# Mutating a minibinder against methionine sulfoxide reductase MsrB

The target is an archaeal peptide methionine sulfoxide reductase, MsrB.

Target sequence: MTKDLKARLSKLQYEVTQNAGTERPFTGKFYREDREGDYRCICCDHILFDHTMKYDSGCGWPAFYTEHPKAGINKIRDTSHGMVRTEVRCGQCDAHLGHVFNDGPRDKSGIRYCINSASLSFRGEMG

Starting binder sequence: QPMTPEQRAALDAYENKGASFADLMYRMAELNGMDLVEDEDAFDELLENYPELRDAYNRWARRQ

Co-folded model of the target and the binder:
Amino acid sequence: MTKDLKARLSKLQYEVTQNAGTERPFTGKFYREDREGDYRCICCDHILFDHTMKYDSGCGWPAFYTEHPKAGINKIRDTSHGMVRTEVRCGQCDAHLGHVFNDGPRDKSGIRYCINSASLSFRGEMG
Amino acid sequence: QPMTPEQRAALDAYENKGASFADLMYRMAELNGMDLVEDEDAFDELLENYPELRDAYNRWARRQ
């Protein structure tokens, strides 16, 4: 599975998931995605979020206030670029997803998963 | 390049009338015949071509 990622993934998807890159804001295909369904790791198809967890944070990237119960997202301290952030990676294959912050909706988790669309695939519920 | 009246209206809507920065970016892409999602260079080209848009982006980004 992971050995053919360069052949299967776009350059951006590979750069984000394997080299911890970040897509430009507002350019991800799931930034304004509002269909019912679930969001899975583009590398290994592991479930990470569903549509009920997504909200509009205005930050320019897909935002989720919690992870799917089965996601098991890995959280790693990231001190790069003179900032202290918490990196999040796929719980199954460790692909880079983005970062998690404590400025999420207070009436829910208070947490914001800020996730690159390039790390995700979407599976609609119409099937 | 100079903004058309429609492009300037989009910028004004963001700066003075409560439109979101996302609305501005998507509208600017539309008015340039670009797709921010499908055209991989669109984001950078818009900021390169329109200094007033780039300035607005830099102000927005600082607030994030």

Every structure and outcome described here comes from a predictive model, and no binding has been measured.

## Step 1: Leu36 to Gly

Binder Leu36 lies in a loop and only grazes the target's Phe26 and Thr27. Replacing it with glycine is predicted to weaken binding greatly, so the starting sequence remains the working design. The model cannot place the variant with confidence. Leucine may help shape the loop, which glycine would leave more flexible.

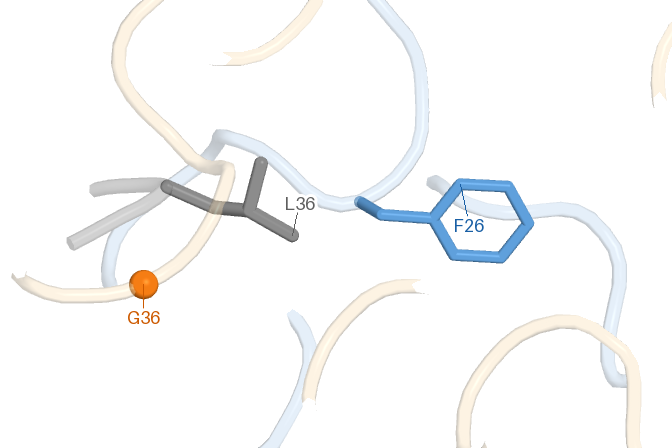
Leu36 to Gly, overlaid on the earlier pose near target Phe26, with the old side chain in gray, the new residue in orange and the target in blue. Dashes in these pictures mark polar contacts in a single prediction; only those that persist from model to model count as bonds in the text.

## Step 2: Val37 to Leu

In the same binder loop, Val37 rests against target Lys29. With leucine here, predicted affinity is much lower, and valine stays. No reliable pose emerges, but valine's short side chain, branched close to the backbone, may fit where a longer one cannot.

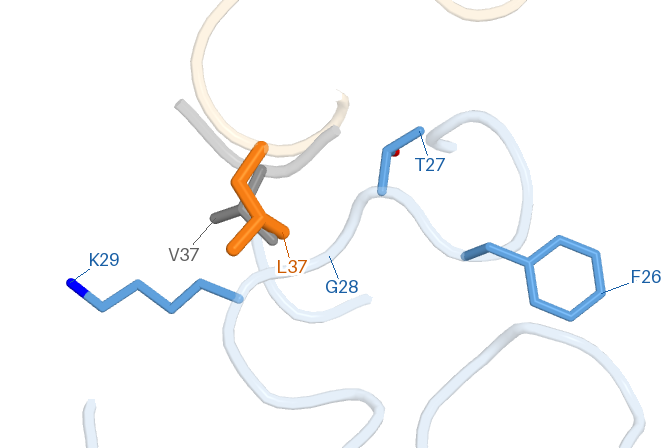
Val37 to Leu beside target Phe26, Thr27, Gly28 and Lys29.

## Step 3: Leu36 to Tyr

This mutation puts an aromatic ring where binder Leu36 brushes target Phe26 and Thr27. It is predicted to be harmful and is dropped. The binding pose is uncertain, though the result suggests that bulk alone cannot stand in for leucine's shape.

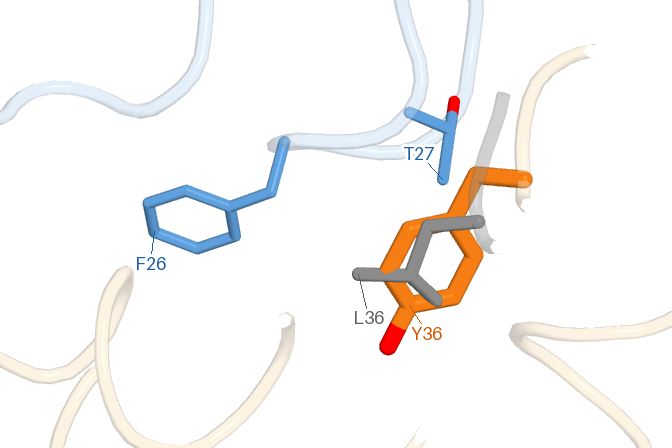
Leu36 to Tyr near target Phe26 and Thr27.

## Step 4: Leu36 to Ser

Small, polar serine now replaces binder Leu36, with its faint contact to target Phe26 and Thr27. The variant is expected to be a far weaker binder and is set aside. Again there is no dependable pose. Serine and glycine both cost more than tyrosine, hinting that the loop needs hydrophobic volume here.

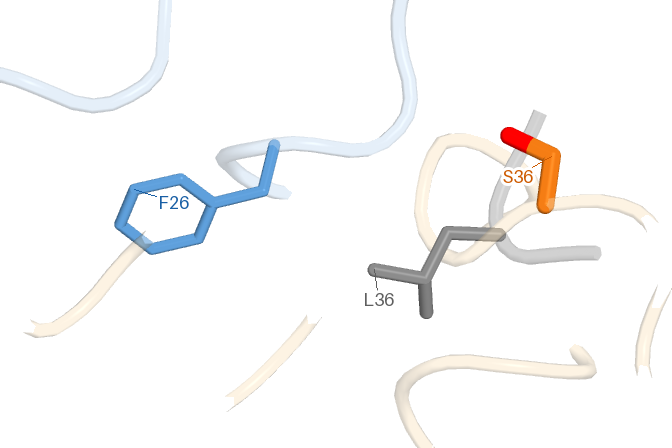
Leu36 to Ser, overlaid on the earlier pose near target Phe26.

## Step 5: Phe21 to Ala, Phe43 to Asn and Asp44 to Ser

Phe21, in the binder's second helix, touches target Phe26. In its third helix, Phe43 covers target Arg24, Pro25 and Thr27, while Asp44 forms a salt bridge with Arg24. Predicted affinity falls steeply when all three change, and none is kept. The model finds no convincing pose. Losing aromatic surface and a charge pair is a plausible cause, but their shares cannot be separated.

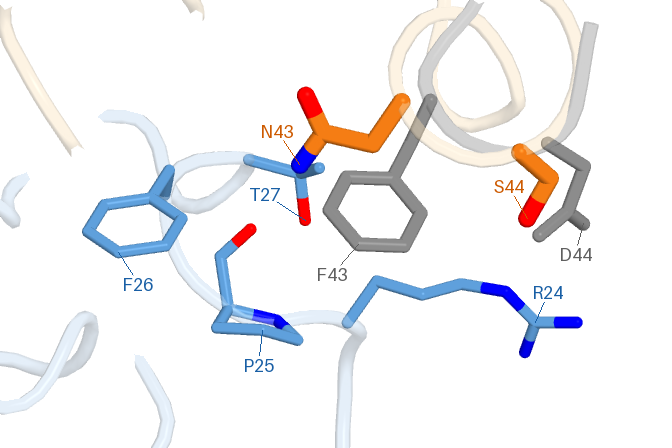
Phe43 to Asn and Asp44 to Ser, overlaid on the earlier pose by target Arg24, Pro25, Phe26 and Thr27.

## Step 6: Phe21 to Met

Binder Phe21 lies against the ring of target Phe26. Methionine in its place is predicted to strengthen binding, and this variant becomes the working design. Met21 touches the same residue, so the contacts alone do not explain the gain. Its flexible, nonpolar chain may settle around the ring more easily than a rigid phenylalanine does.

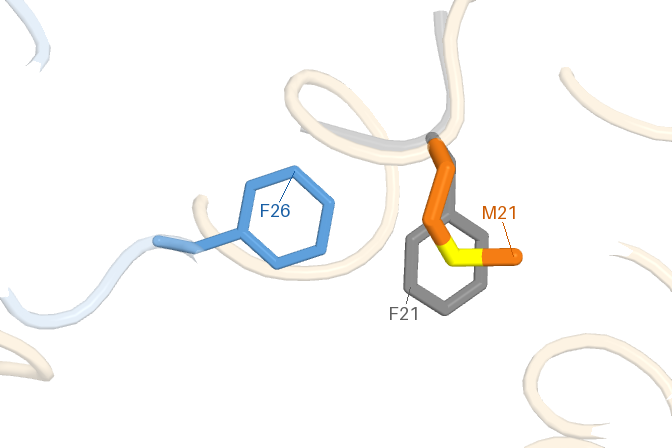
Phe21 to Met beside target Phe26.

## Step 7: Pro2 to Arg, Gln7 to Met and Glu52 to Ala

These binder residues sit near the N terminus, in the first helix and in the fourth, and none makes lasting contact with the target. Together the mutations are predicted to be harmless but bring no clear gain, so they are not adopted. The new side chains also stay clear of the target, which probably explains the indifference.

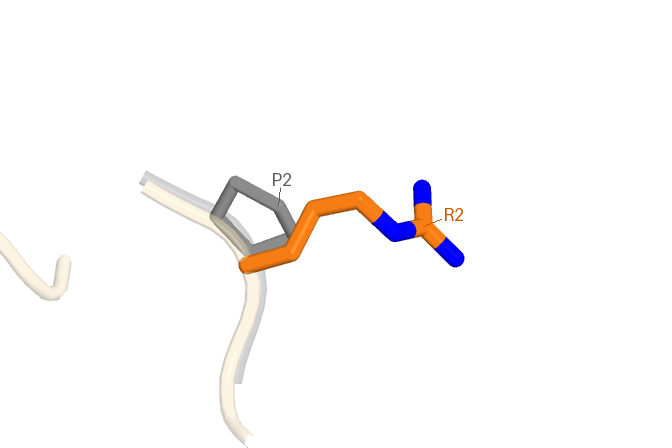
Pro2 to Arg, with no target residue near enough to show.

## Step 8: Val37 to Gln

Glutamine, longer and polar, replaces the binder valine that leans on target Lys29. Predicted affinity is lower, and Val37 is retained. Gln37 lies against target Thr27 instead and hydrogen bonds to the backbone of Gly28. That bond apparently does not repay the loss of valine's compact fit, which leucine also lacks.

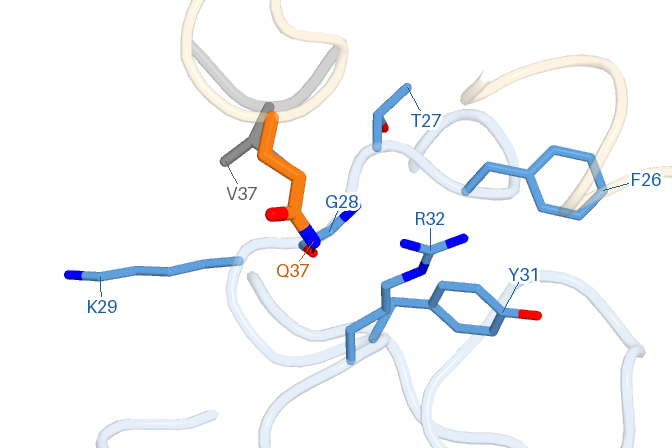
Val37 to Gln among target Phe26, Thr27, Gly28, Lys29, Tyr31 and Arg32.

## Step 9: Met25 to Leu, Tyr26 to Phe and Phe43 to Tyr

Binder Met25 touches target Phe26. Binder Tyr26 hydrogen bonds to that residue's backbone and lies against target Phe26, Tyr31 and Arg32, while binder Phe43 covers target Arg24, Pro25 and Thr27. The combination is predicted to weaken binding and is discarded.

Each new side chain keeps its packing partners, but the hydrogen bond disappears with the tyrosine hydroxyl. Elsewhere, binder Val37 gains target Gly28 and binder Tyr57 loses target Pro25. The missing bond is a reasonable suspect, though no mutation is isolated.

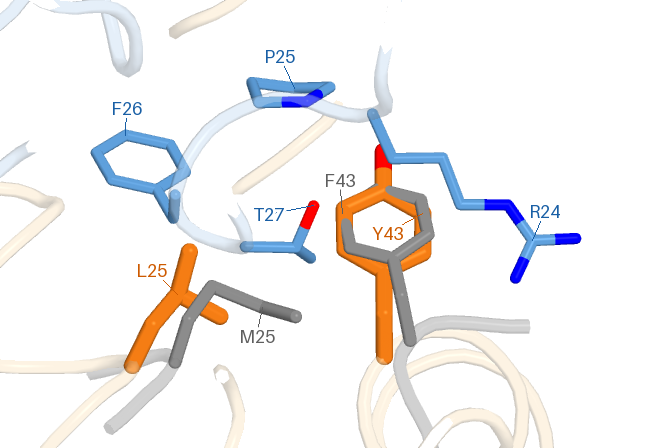
Phe43 to Tyr and Met25 to Leu by target Arg24, Pro25, Phe26 and Thr27.

## Step 10: Met25 to Phe, Tyr26 to Phe and Phe43 to Leu

The same binder positions change: Met25 and Tyr26 around target Phe26, and Phe43 over the target's Arg24 to Thr27 stretch. This set is predicted to be very harmful and is not carried forward. The backbone hydrogen bond is again absent, and Leu43 reaches target Arg24 and Thr27 but not Pro25, which binder Trp60 now touches. Poorer coverage at position 43 or crowding at 25 could add to the damage.

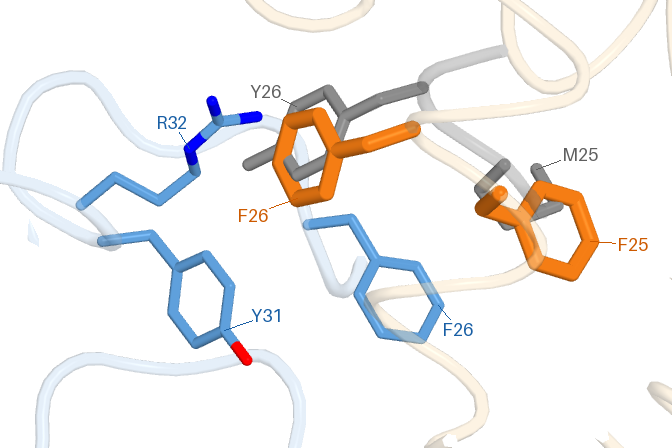
Binder Tyr26 to Phe and Met25 to Phe by target Phe26, Tyr31 and Arg32.

## Step 11: Ala22 to Val, Tyr26 to Phe and Leu36 to Ala

In the working design, binder Ala22 nestles against target Phe26 and Tyr31, Tyr26 supplies the backbone hydrogen bond, and Leu36 skims the target. A much weaker binder is expected from these mutations, so all are dropped. With no trustworthy pose, the cause is open, although shrinking Leu36 is costly on its own in steps 1 and 4.

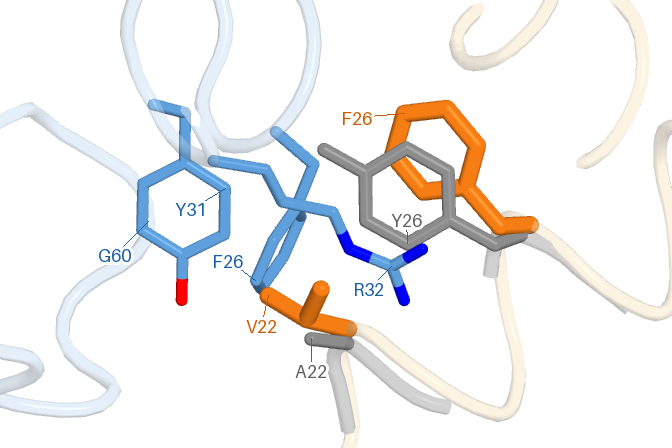
Binder Tyr26 to Phe and Ala22 to Val, overlaid on the earlier pose by target Phe26, Tyr31, Arg32 and Gly60.

## Step 12: Leu36 to Ile

Isoleucine has the same size as binder Leu36, which hardly meets target Phe26 and Thr27, but branches nearer the backbone. The swap is predicted to be harmful, and leucine stays. Ile36 does pack against target Phe26, and binder Trp60 picks up target Pro25, so the contacts do not account for the loss. Leucine's particular shape may matter mainly within the binder.

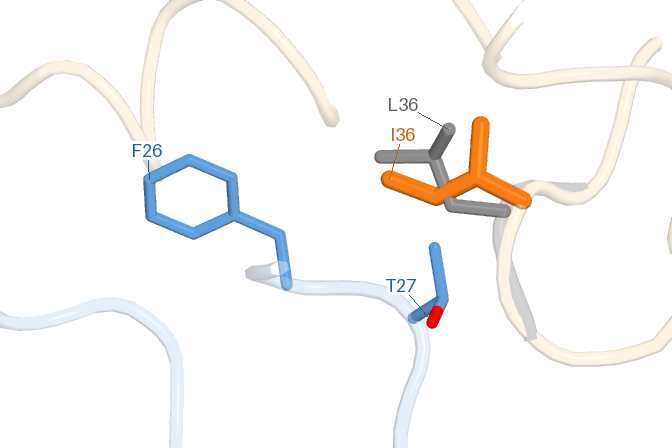
Leu36 to Ile near target Phe26 and Thr27.

## Step 13: Tyr57 to Trp

Tyr57, in the binder's fourth helix, rests on target Pro25, a common pairing of an aromatic ring with proline. Tryptophan is predicted to weaken binding severely and is rejected. Trp57 touches target Phe26 as well as Pro25, but its double ring may be too large to fit without strain.

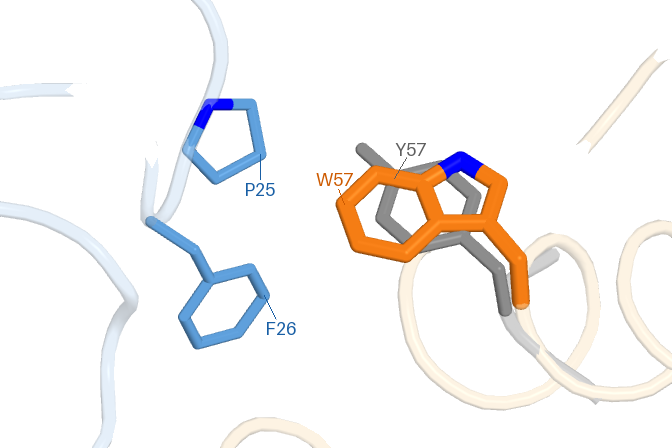
Tyr57 to Trp beside target Pro25 and Phe26.

## Step 14: Asp44 to Asn

Binder Asp44 lies against target Arg24 and pairs with its positive charge. With neutral asparagine, predicted affinity is lower, so aspartate remains. Asn44 still touches Arg24 and hydrogen bonds to it, but the salt bridge is gone. Because the two side chains are nearly identical in shape, the charge is probably what counts.

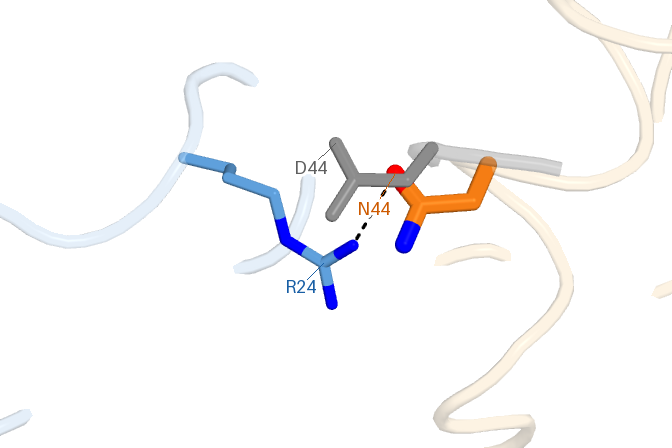
Asp44 to Asn beside target Arg24.

## Step 15: Ala22 to Phe

A large ring replaces the methyl group of binder Ala22, next to target Phe26 and Tyr31. The variant is expected to be a much weaker binder and is abandoned. Phe22 keeps both partners and reaches target Arg32, but binder Tyr26 loses its hydrogen bond and its contacts with Tyr31 and Arg32. The new ring appears to crowd out a more useful neighbor.

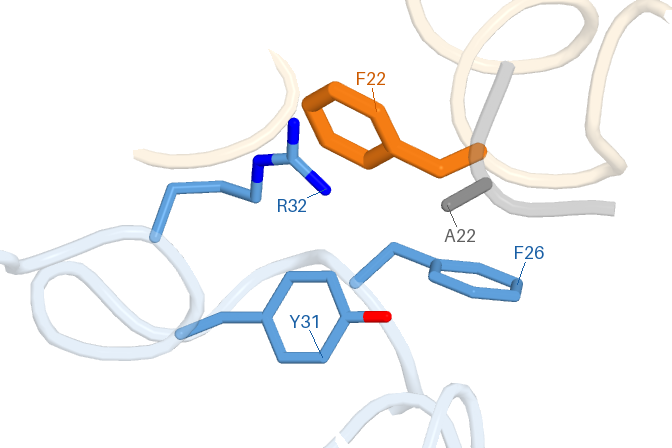
Ala22 to Phe against target Phe26, Tyr31 and Arg32.

## Step 16: Met3 to Leu, Gln7 to Leu and Asn49 to Asp

None of these binder residues, near the N terminus and in the first and third helices, has a steady partner on the target. Predicted affinity is essentially unchanged, and the working design stays as it is. The replacements likewise remain off the interface, where there seems to be more latitude.

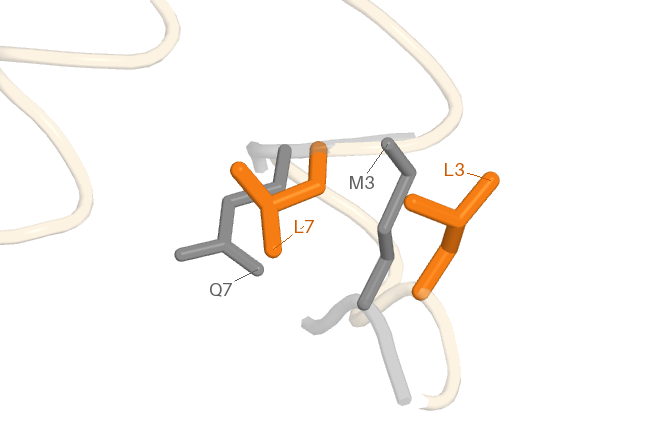
Met3 to Leu and Gln7 to Leu, with no target residue near enough to show.

## Step 17: Tyr26 to Gln

Binder Tyr26 combines a hydrogen bond to the backbone of target Phe26 with ring contacts to target Phe26, Tyr31 and Arg32. Glutamine is predicted to weaken binding and is not kept. Gln26 merely brushes Arg32. Although it can form hydrogen bonds, it apparently lacks the reach and flat surface that let tyrosine do both jobs.

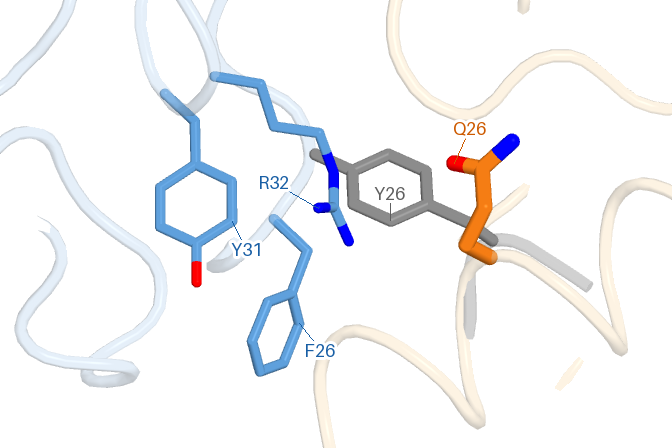
Binder Tyr26 to Gln near target Phe26, Tyr31 and Arg32.

## Step 18: Ala22 to Ser, Met25 to Phe and Phe43 to Asn

Binder Ala22 and Met25 flank target Phe26, with Ala22 also touching Tyr31, and binder Phe43 spans target Arg24, Pro25 and Thr27. These mutations are predicted to be highly harmful, and none is retained. The pose is unresolved. Polar groups at two nonpolar contacts, or extra bulk at position 25, could be responsible.

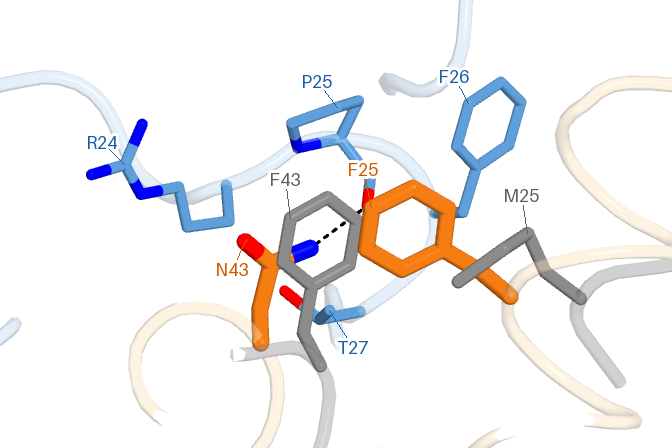
Phe43 to Asn and Met25 to Phe by target Arg24, Pro25, Phe26 and Thr27.

## Step 19: Pro2 to Arg, Glu15 to Leu and Tyr57 to Phe

Binder Pro2 and Glu15, the latter in the first helix, have no stable contact with the target, whereas Tyr57 sits on target Pro25. Predicted affinity is higher, and all three mutations enter the working design. Phe57 keeps the proline contact, while Arg2 and Leu15 stay off the target. A smaller ring without a hydroxyl may fit better, consistent with the tryptophan result. However, leucine could also stabilize the first helix, and no single mutation can be credited.

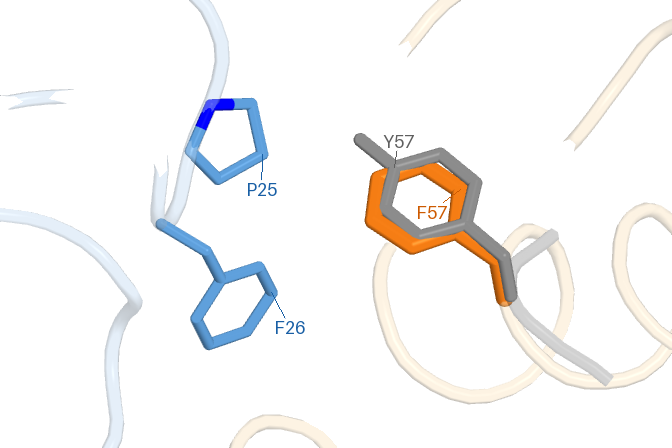
Tyr57 to Phe beside target Pro25 and Phe26.

## The resulting design

The best design carries Pro2 to Arg, Glu15 to Leu, Phe21 to Met and Tyr57 to Phe. It is expected to be a far stronger binder than the starting design, and its interface is modelled with confidence.

Final binder sequence: QRMTPEQRAALDAYLNKGASMADLMYRMAELNGMDLVEDEDAFDELLENYPELRDAFNRWARRQ

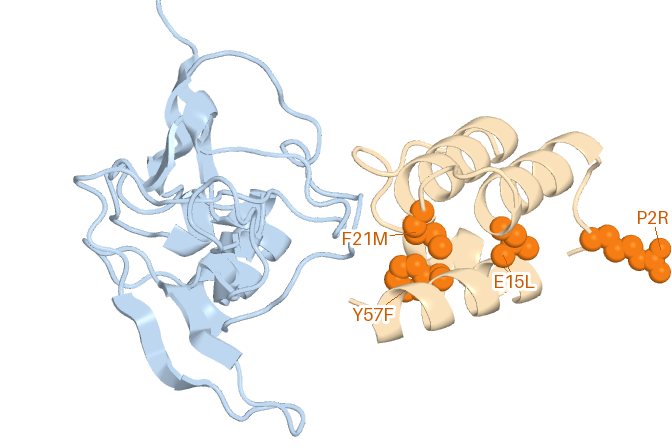
The whole final complex, with the target in pale blue, the binder in pale orange and the side chains that differ from the start as orange spheres.

## What this target wants from a binder

The predictions favor a nonpolar cradle around the target's loop residue Phe26. It is built from flexible methionines at binder positions 21 and 25, a small alanine at 22, and Trp60, which also touches target Cys59. Binder Tyr26 adds a ring against target Tyr31 and Arg32 and a hydrogen bond to the backbone of target Phe26.

Nearby, the predictions favor single aromatic rings at binder positions 43 and 57 over target Pro25, and a negative charge at 44 facing target Arg24. The binder loop does best with compact Val37 against target Lys29 and with leucine at 36, despite its slight contact. Support is less direct for Met25, Phe43 and Phe57, which are only tested in groups, and Trp60 is never varied.

The changes to avoid, on these predictions, are large rings at 22, tryptophan at 57, longer side chains at 37, replacement of Leu36, and loss of the Tyr26 or Asp44 interactions. Several variants gain contacts while their predicted affinity falls, so a good fit appears to matter more than touching more of the target.